# An antibody Fv against aminoalkylphosphonate N-acetyltransferase

The target, a bacterial aminoalkylphosphonate N-acetyltransferase: MNIRPARAEDSFSLTALLNELGYGDTESFMARRLQQLVADPDELLIVAEDQQSVLGFLSLHFIPQLALAGDFARISYFCVAEGARSKGLGQQLLQYAEQQARKRGCDRMEVHCNEKRIKANQFYARENYLESPRYRIKSLLA

The starting antibody Fv, with heavy and light variable domains: VH: EVQLVESGGGLVQPGGSLRLSCAASGFDFDDYRIHWVRQAPGKGLEWVASINRMIDTTYYADSVKGRFTISADTSKNTAYLQMNSLRAEDTAVYYCARNFIWSLLYWGQGTLVTVSS VL: DIQMTQSPSSLSASVGDRVTITCRASQRVYDNSFFAWYQQKPGKAPKLLIYSASRLQSGVPSRFSGSRSGTDFTLTISSLQPEDFATYYCQQADVYGRLTFGQGTKVEIK

Structure prediction before any mutation:
């Protein structure tokens, strides 16, 4: 119903939503991290709220590019509460994020989504996200 | 239509074991948390355990931790509650229920477990 | 630990009466989505009435409503009907989705 920037008061709800994604170790630092992200001009963290219920969030990171005039807008984390996923909240969060990226002059939205997440990838395809070259990672932990 | 059907209740002696089943239909079984909630005769509702199949995580009430194990078999669309070291205070109707925005919309009919000598 | 204090434990009312039931949550519930109300009749499973503190579940009569003031949550039945004689439970969830129920309020016909 209402899409807005995250606030410090959202710490409890964001922790719960991250637990639904499998990130269960965030409780100890969430308040500090939230304060950090809200203050960072290269981050946009938004929530979907309906009658004081935070039912979803989208975390967006803006990334300068050496070879392009506009930044990339990368979806870092994106969750809609269990039981609310069919109510169009995901689309509303995504459309809001895309509008903000356009206002900022970004060249593109991007997201790295594990191919095993069938429903998430179907959602992105419906939203006109194209498959892109492979994403690769290397651990720096010794 | 969403349905949850419990089975496996019965009479058991203290210290004994029982396995309850919750057969689910009408929804994508792995997409929702399943909870067990119990109610002792004439008493209120008590949450017992839950399983989140999407991330393979389980949670337990302190009163049953170490004695009860919740599990699931996706191929059978069934959740289980293995109850060991049963005590008289475990006597209750046991409900399974499906999660809905941190609440419980769909409930089974319940299965009675009686722990008595 | 989250604790729920539900009051009253029982009440008697007549058909047509306005009934209120209150549940006080222990601290740090910022978001309405972690709170719900249930109705239970003898021999039946609980039925979800109100989710997210104030949202009426589909098929529940509009005489039921939920509200919140800080850590105090209220279930209201605006005009009690014969089918509303039941036990009512509040419920809260933590960040891990673990649930705590209030002790219940039995609503009886006067």
């Amino acid at each position: 119903m209402n899409i807005r920037p995250a606030r410090a008061e959202d710490s409890f709800s964001l922790t719960a939503l991250l637990n639904e994604l499998g990130y269960g170790d965030t409780e100890s630092f969430m308040a500090r991290r939230l304060q950090q992200l809200v203050a960072d001009p290269d981050e946009l963290l938004i929530v979907a709220e309906d009658q004081q219920s935070v039912l979803g969030f989208l975390s967006l990171h803006f990334i300068p590019q050496l070879a392009l005039a506009g930044d990339f807008a990368r979806i870092s984390y994106f969750c809609v509460a269990e039981g609310a996923r069919s109510k169009g909240l995901g689309q509303q969060l995504l459309q809001y994020a895309e509008q903000q990226a356009r206002k900022r002059g970004c060249d593109r939205m991007e997201v790295h989504c594990n191919e095993k997440r069938i429903k998430a990838n179907q959602f992105y395809a419906r939203e006109n996200y194209l498959e892109s070259p492979r994403y690769r990672i290397k651990s720096l932990l010794a | 239509e969403v349905q949850l059907v419990e089975s496996g209740g019965g009479l058991v002696q203290p210290g004994g074991s029982l396995r309850l089943s919750c057969a689910a239909s009408g929804f994508d079984f792995d997409d929702y948390r399943i909870h067990w909630v119990r109610q002792a005769p004439g008493k209120g509702l008590e949450w017992v355990a839950s399983i989140n199949r999407m991330i393979d995580t389980t949670y337990y009430a302190d009163s049953v931790k170490g004695r009860f194990t919740i599990s699931a078999d996706t191929s059978k669309n069934t959740a289980y509650l293995q109850m060991n070291s049963l005590r008289a205070e475990d006597t209750a109707v046991y409900y399974c229920a499906r999660n809905f925005i941190w609440s419980l919309l769909y409930w089974g009919q319940g299965t009675l477990v009686t722990v008595s000598s | 630990d989250i604790q729920m204090t539900q009051s009253p434990s029982s009440l008697s009312a007549s058909v047509g009466d306005r009934v209120t039931i209150t549940c006080r949550a222990s601290q740090r519930v910022y978001d309405n989505s972690f709170f719900a109300w249930y109705q239970q009749k003898p021999g039946k499973a609980p039925k979800l009435l109100i989710y997210s503190a104030s949202r009426l579940q589909s098929g529940v009569p509009s005489r039921f409503s939920g509200s919140r003031s800080g850590t105090d949550f209220t279930l209201t039945i605006s005009s009690l009907q014969p089918e509303d004689f039941a036990t009512y439970y509040c419920q809260q969830a933590d960040v891990y989705g673990r649930l705590t129920f209030g002790q219940g309020t039995k609503v009886e016909i006067k």

The site centres on a target helix bearing Phe12, Ala16 and Glu20, flanked by segments around Gln52 and Glu82. Initially, heavy Trp102 and light Phe34 rest on the helix, while heavy Ile101 bonds to the backbone of target Glu82. The antibody's binding loops, or CDRs, are H1 to H3 and L1 to L3.

Binder residues are labelled heavy or light, and all others belong to the target. Numbering is sequential along each chain rather than by an antibody scheme. Each variant is built on and compared with the incumbent, the best design so far. Every effect is judged from a predicted interface, so structures and outcomes alike are computed rather than measured.

## Around target Glu82

Heavy Arg33Thr/Thr57Ile, in H1 and H2, is predicted to favor binding strongly and becomes the incumbent. Heavy Thr33 gives up the arginine's salt bridge to target Glu20, keeps its backbone hydrogen bond to Glu82 and adds a side-chain bond there. Heavy Ile57 only grazes Gly22, while heavy Asn52 and heavy Asp31 gain hydrogen bonds to the Glu20 backbone and Arg85, respectively. Removing a long side chain may let the loops settle closer, though neither mutation is tested alone.

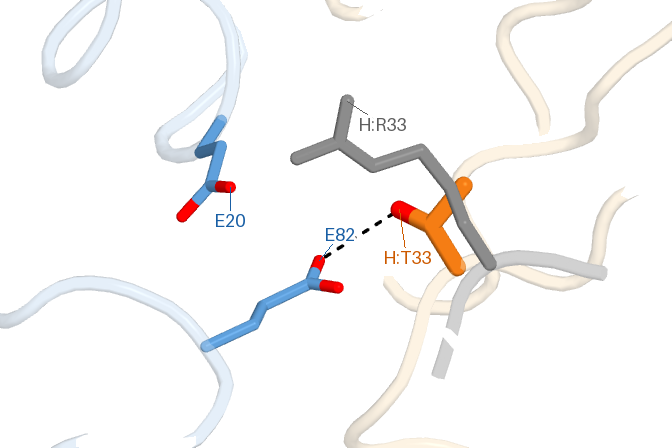
Heavy Arg33Thr beside target Glu20 and Glu82, with the old side chain gray, the new one orange and target residues blue. Throughout, dashed lines are the polar contacts of just the one model drawn; only those that persist from model to model count as bonds in the text.

Heavy Ile101Leu, in H3, makes the antibody bind worse in the prediction, so isoleucine stays. Both residues bond to the backbone of target Glu82 and touch Gly83, but leucine loses the packing against Leu55 and Ala84. These side chains are isomers, which suggests that shape matters: isoleucine branches nearer the backbone and seems to fit this surface better.

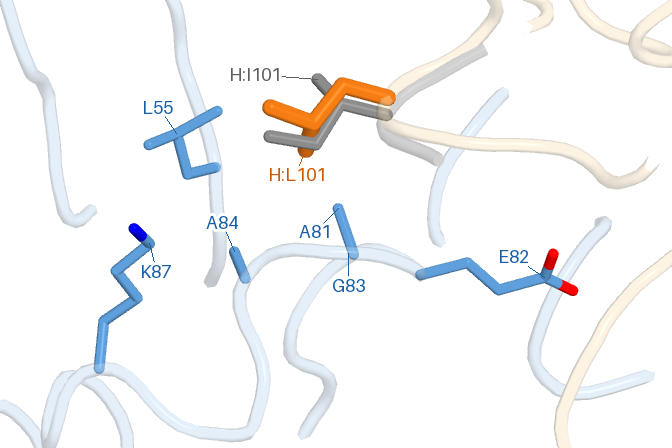
Heavy Ile101Leu near target Leu55, Glu82, Gly83 and Ala84.

The variant combining heavy Thr33Arg/Ile55Val with light Phe34Tyr/Arg55Ser is expected to associate less readily than the incumbent and is dropped. Heavy Arg33 forms salt bridges to target Glu20 and Glu82, and heavy Val55 still meets Gly22. However, light Tyr34 loses contact with Ser13, and light Ser55 gives up the salt bridge to Asp50. The cost cannot be assigned to any single mutation.

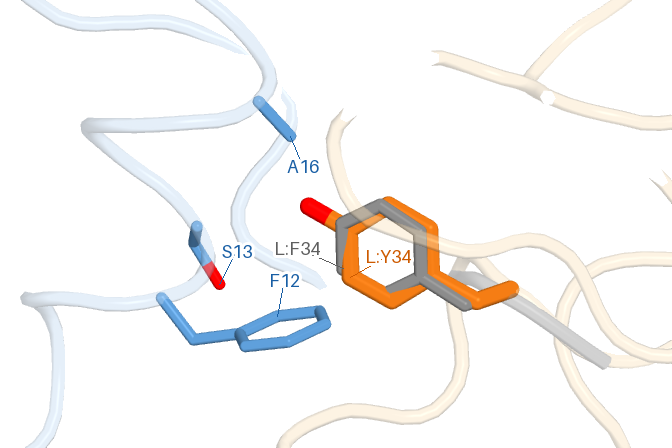
Light Phe34Tyr beside target Phe12, Ser13 and Ala16.

## The light-chain face

Light Asp31Ser/Asn32Ser, within L1, disfavors predicted binding and is set aside. In the incumbent, light Asp31 hydrogen-bonds to target Ser13 and the Val54 backbone, while light Asn32 bonds to the backbones of Gln51 and Gln52. The serines retain only a faint touch on Ser13. Although polar, they are probably too short to sustain this network.

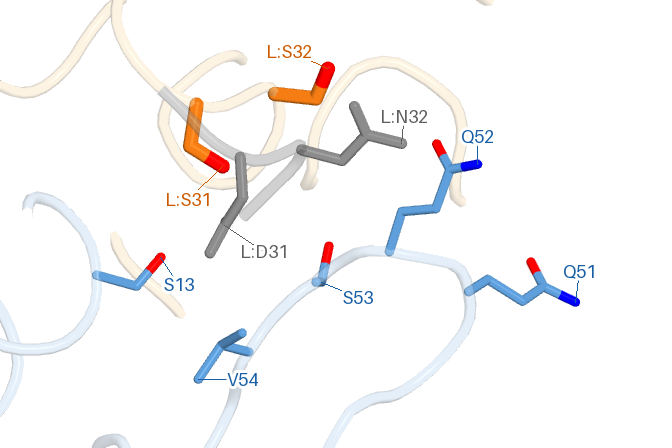
Light Asp31Ser/Asn32Ser with target Ser13 and Gln51 through Val54.

Light Asn32Ser/Tyr96Gly is predicted to make the antibody bind far worse, and the incumbent stands. Light Ser32 again has no stable partner. In L3, glycine removes the tyrosine's hydrogen bond to target Glu27 and merely brushes Asn19. Glycine may also loosen the loop, so the light chain plausibly loses its hold at separate edges of the site.

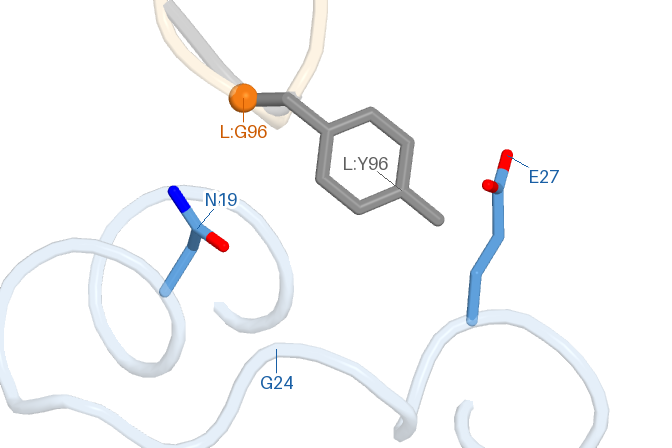
Light Tyr96Gly near target Asn19, Gly24 and Glu27.

Carrying light Ser52Asp/Val95Met, the binder forms a much weaker predicted interaction, and neither mutation is kept. Beforehand, light Ser52 in L2 scarcely reaches target Ser53, whereas light Val95 in L3 sits against Phe12, Thr15 and Ala16. A longer methionine might crowd that helix, but the variant cannot be placed reliably on the target, leaving no new contacts to interpret.

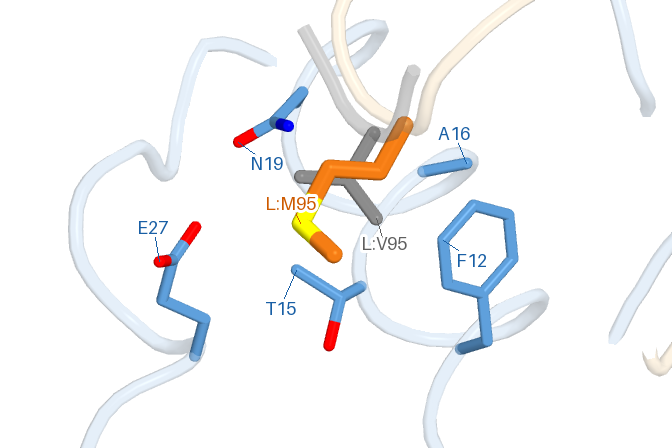
Light Val95Met with target Phe12, Thr15 and Ala16.

Light Asp31Leu disfavors binding in the model, so aspartate remains. Leucine lies against target Ser13, but its hydrocarbon side chain cannot hydrogen-bond to that residue or the Val54 backbone. Neighbouring light Asn32 also loses its bonds to Gln51 and Gln52. The aspartate therefore appears to position this part of L1 as well as making contacts of its own.

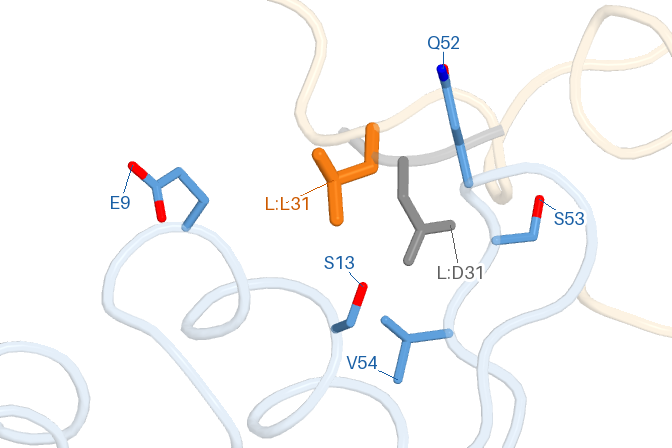
Light Asp31Leu near target Ser13, Gln52, Ser53 and Val54.

## The rim at target Arg85 and Gly22

Heavy Tyr32Leu, in H1, leaves predicted binding about the same and is not adopted. Leucine packs against target Glu82 as tyrosine does. Heavy Asn52 gains a hydrogen bond to Glu82, while heavy Asp31 loses its bond to Arg85. The aromatic ring seems dispensable here.

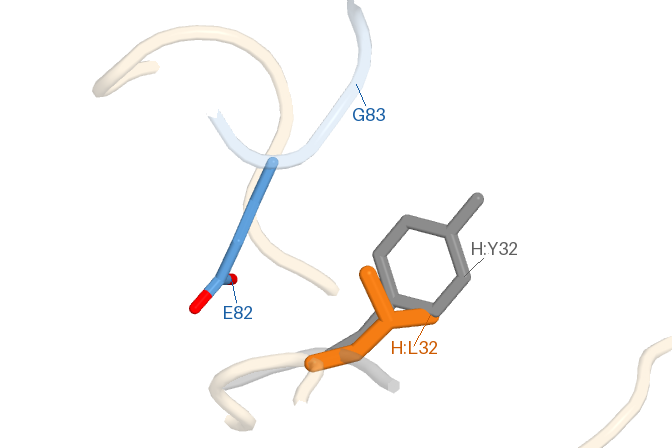
Heavy Tyr32Leu beside target Glu82 and Gly83.

The heavy Asp31Thr/light Arg55Thr variant is expected to associate far less readily and is discarded. In the incumbent, heavy Asp31 contacts target Arg85 and Lys119, and light Arg55 forms a salt bridge to Asp50. Each mutation removes a charge that complements nearby target residues. That is a plausible cause, but the modelled complex is too uncertain to show what replaces those contacts.

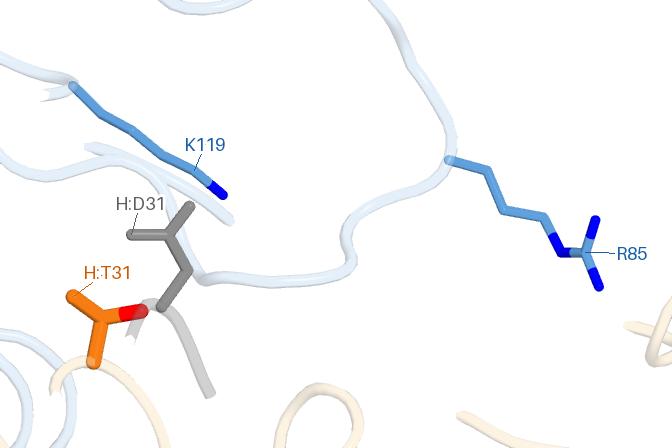
Heavy Asp31Thr with target Arg85 and Lys119.

With heavy Ile55Val alone, the predicted interaction is stronger, and this variant becomes the incumbent. Valine preserves the H2 contact with target Gly22, while heavy Ile57 now packs there too and heavy Tyr59 settles against Asn19. Glycine has no side chain and permits a close approach, so trimming the isoleucine probably lets its neighbours move in. The earlier combination containing this mutation evidently masks its benefit.

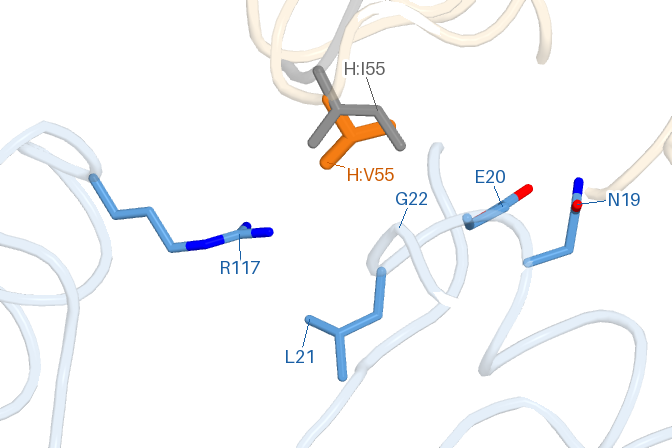
Heavy Ile55Val near target Asn19 through Gly22 and Arg117.

## The central helix and its flanking loops

Light Phe34Arg, within L1, strongly disfavors predicted binding and is rejected. Phenylalanine covers target Phe12, Ser13 and Ala16, whereas arginine keeps only Phe12. Across the interface, heavy Tyr59 and heavy Asn99 lose their respective hydrogen bonds to Asn19 and Glu20. A flexible, charged side chain seems a poor substitute for a flat ring on this largely nonpolar patch.

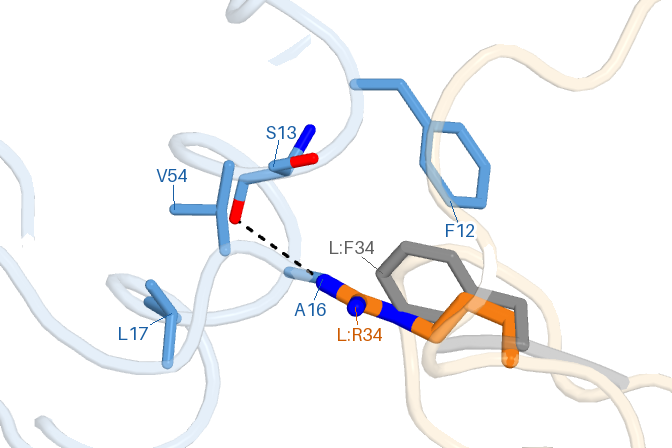
Light Phe34Arg beside target Phe12, Ser13 and Ala16.

Heavy Thr33Arg/Phe100Arg with light Tyr30His/Ser54Arg makes modelled binding far worse, leaving the incumbent in place. Heavy Arg33 again pairs with target Glu20 and Glu82, but heavy Arg100 hardly reaches Gly83, where phenylalanine packs. Light His30 contacts Glu9 instead of Phe12, and light Arg54 only skims Gln51 and Gln52. Heavy Val55 also leaves Gly22. The added salt bridges apparently cannot repay the lost packing.

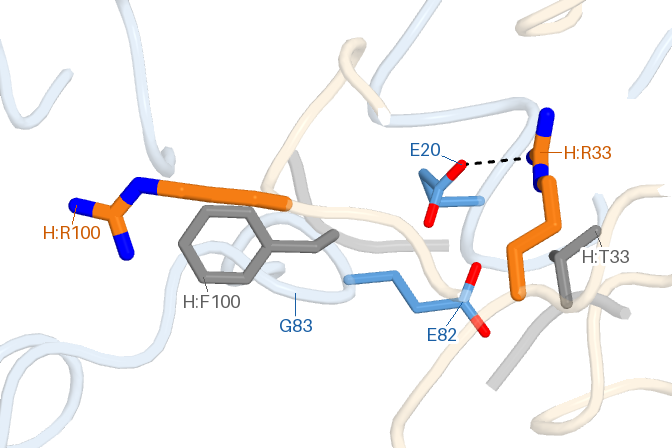
Heavy Thr33Arg/Phe100Arg with target Glu20, Glu82 and Gly83.

The heavy Tyr32Ser/Met54Tyr variant is predicted to associate about as readily as the incumbent, which stays. Heavy Ser32 largely withdraws from target Glu82. In H2, heavy Tyr54 keeps the methionine's packing on Arg117 and exchanges a backbone hydrogen bond to Lys116 for a side-chain bond to Arg117. The gains and losses may cancel, or each may be small.

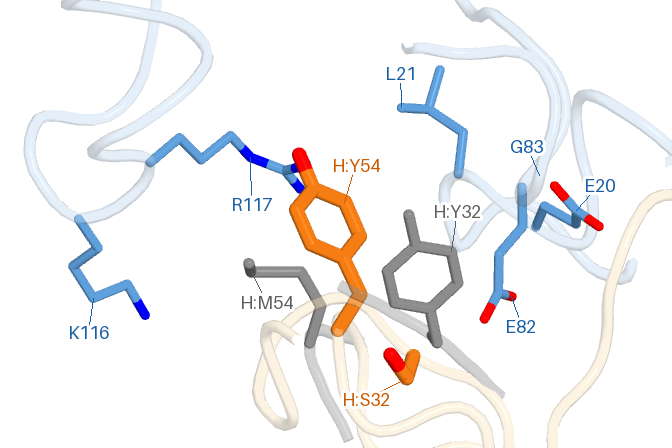
Heavy Tyr32Ser/Met54Tyr near target Glu82, Lys116 and Arg117.

Carrying heavy Asp31Ser/Tyr32Val/Tyr59Val and light Asp31Asn, the binder has a weaker computed interaction, and the set is dropped. Heavy Ser31 loses the salt bridge to target Lys119, heavy Val32 scarcely meets Glu82, and heavy Val59 lets go of Asn19. Light Asn31 preserves the hydrogen bonds to Ser13 and Val54, so the heavy-chain losses are the likelier cause.

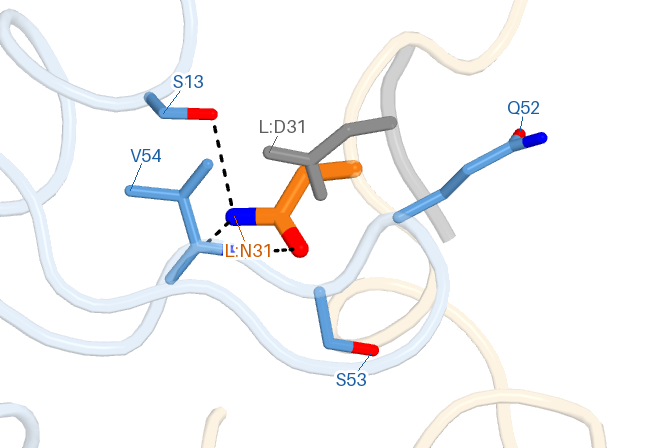
Light Asp31Asn beside target Ser13, Ser53 and Val54.

Heavy Ile101Tyr/light Tyr30Leu is predicted to disfavor binding greatly and is not retained. Heavy Tyr101 still covers target Leu55, Gly83 and Ala84, but bonds to the Gly83 backbone in place of the main-chain pairing with Glu82. Heavy Thr33 loses its backbone bond to Glu82 too, and light Leu30 trades Phe12 for Glu9. The bulky tyrosine may displace the heavy loops, although its effect is not isolated.

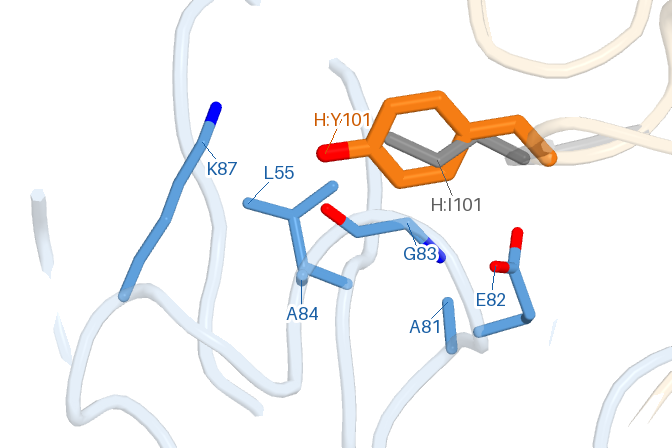
Heavy Ile101Tyr near target Leu55, Glu82, Gly83 and Ala84.

## The edges at target Glu27 and Asp50

The variant joining heavy Tyr32Ser/Arg53Pro/Met54Tyr to light Tyr96Arg is expected to associate more readily and becomes the incumbent. Light Arg96 replaces a hydrogen bond to target Glu27 with a salt bridge, and its backbone bonds to Asn19. Heavy Ser32 only grazes Glu82, while heavy Tyr54 packs against Arg117 and bonds to its backbone. Heavy position 53 has no lasting target contact before or after, though proline could stiffen H2. Since heavy Tyr32Ser/Met54Tyr alone is neutral, the gain probably involves the new arginine, the proline or both.

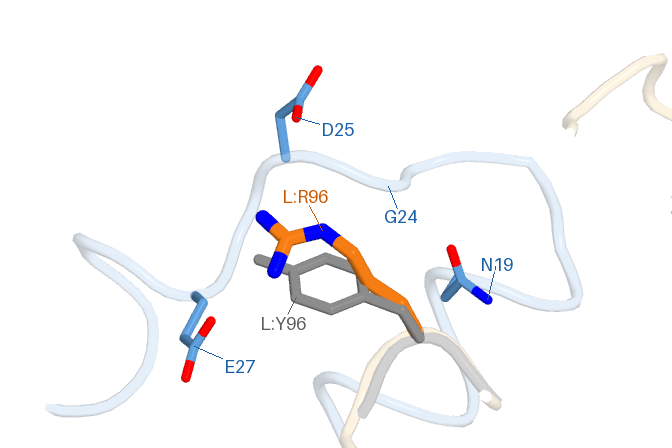
Light Tyr96Arg near target Asn19, Asp25 and Glu27.

Heavy Val55Thr with light Tyr30Glu/Asn32Thr/Arg55His makes predicted binding worse, so the incumbent holds. Heavy Thr55 still meets target Gly22. Light Glu30 loses Gln52 and barely reaches Glu9, whose like charge may repel it, while light Thr32 loses the bonds to the Gln51 and Gln52 backbones. Light His55 hydrogen-bonds to Gln51 but forfeits the Asp50 salt bridge. Any of these losses could contribute.

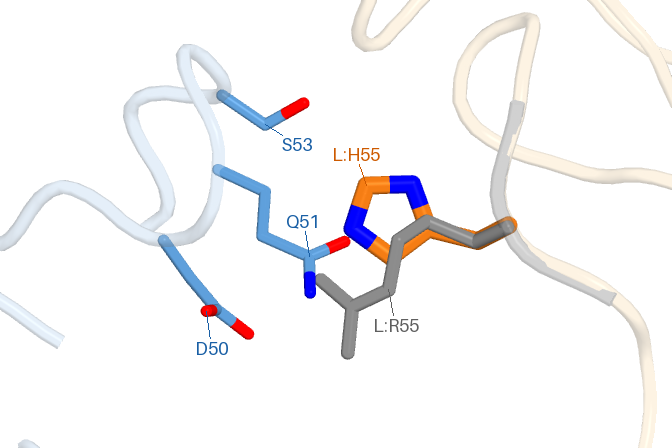
Light Arg55His beside target Asp50, Gln51 and Ser53.

## The whole interface

The best design overall carries heavy Tyr32Ser/Arg33Thr/Arg53Pro/Met54Tyr/Ile55Val/Thr57Ile and light Tyr96Arg. It is predicted to bind far better than the starting antibody, with a confidently modelled interface.

Its sequence: VH: EVQLVESGGGLVQPGGSLRLSCAASGFDFDDSTIHWVRQAPGKGLEWVASINPYVDITYYADSVKGRFTISADTSKNTAYLQMNSLRAEDTAVYYCARNFIWSLLYWGQGTLVTVSS VL: DIQMTQSPSSLSASVGDRVTITCRASQRVYDNSFFAWYQQKPGKAPKLLIYSASRLQSGVPSRFSGSRSGTDFTLTISSLQPEDFATYYCQQADVRGRLTFGQGTKVEIK

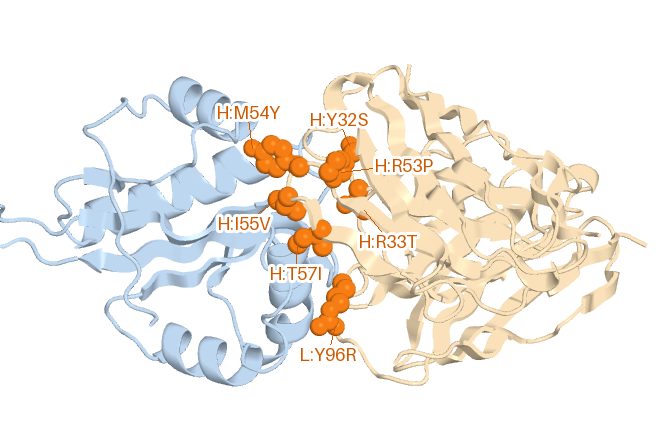
The whole final complex, with the target pale blue, the binder pale orange and side chains that differ from the start as orange spheres.

The predictions favor a nonpolar centre against the target helix, supplied by light Phe34, light Val95 and heavy Trp102, although the tryptophan's role rests on contacts alone. Beside it, heavy Phe100 and heavy Ile101 cover target Gly83, with isoleucine preferred over leucine. Small, polar heavy Thr33 appears to suit Glu82, and compact heavy Val55 seems to let heavy Ile57 and heavy Tyr59 approach Gly22 and Asn19. Heavy position 32 tolerates smaller residues.

Around that centre, the favored designs keep hydrogen-bonding side chains at light Asp31 and light Asn32. They also match charges locally: heavy Asp31 faces target Arg85 and Lys119, light Arg55 faces Asp50, and light Arg96 faces Glu27. Support for these charge pairs comes only from combined mutations.

The predictions argue most directly against arginine at light 34 and leucine at light 31 or heavy 101. More tentatively, they discourage arginine at heavy 33, glycine at light 96, and any new salt bridge that comes at the expense of close packing.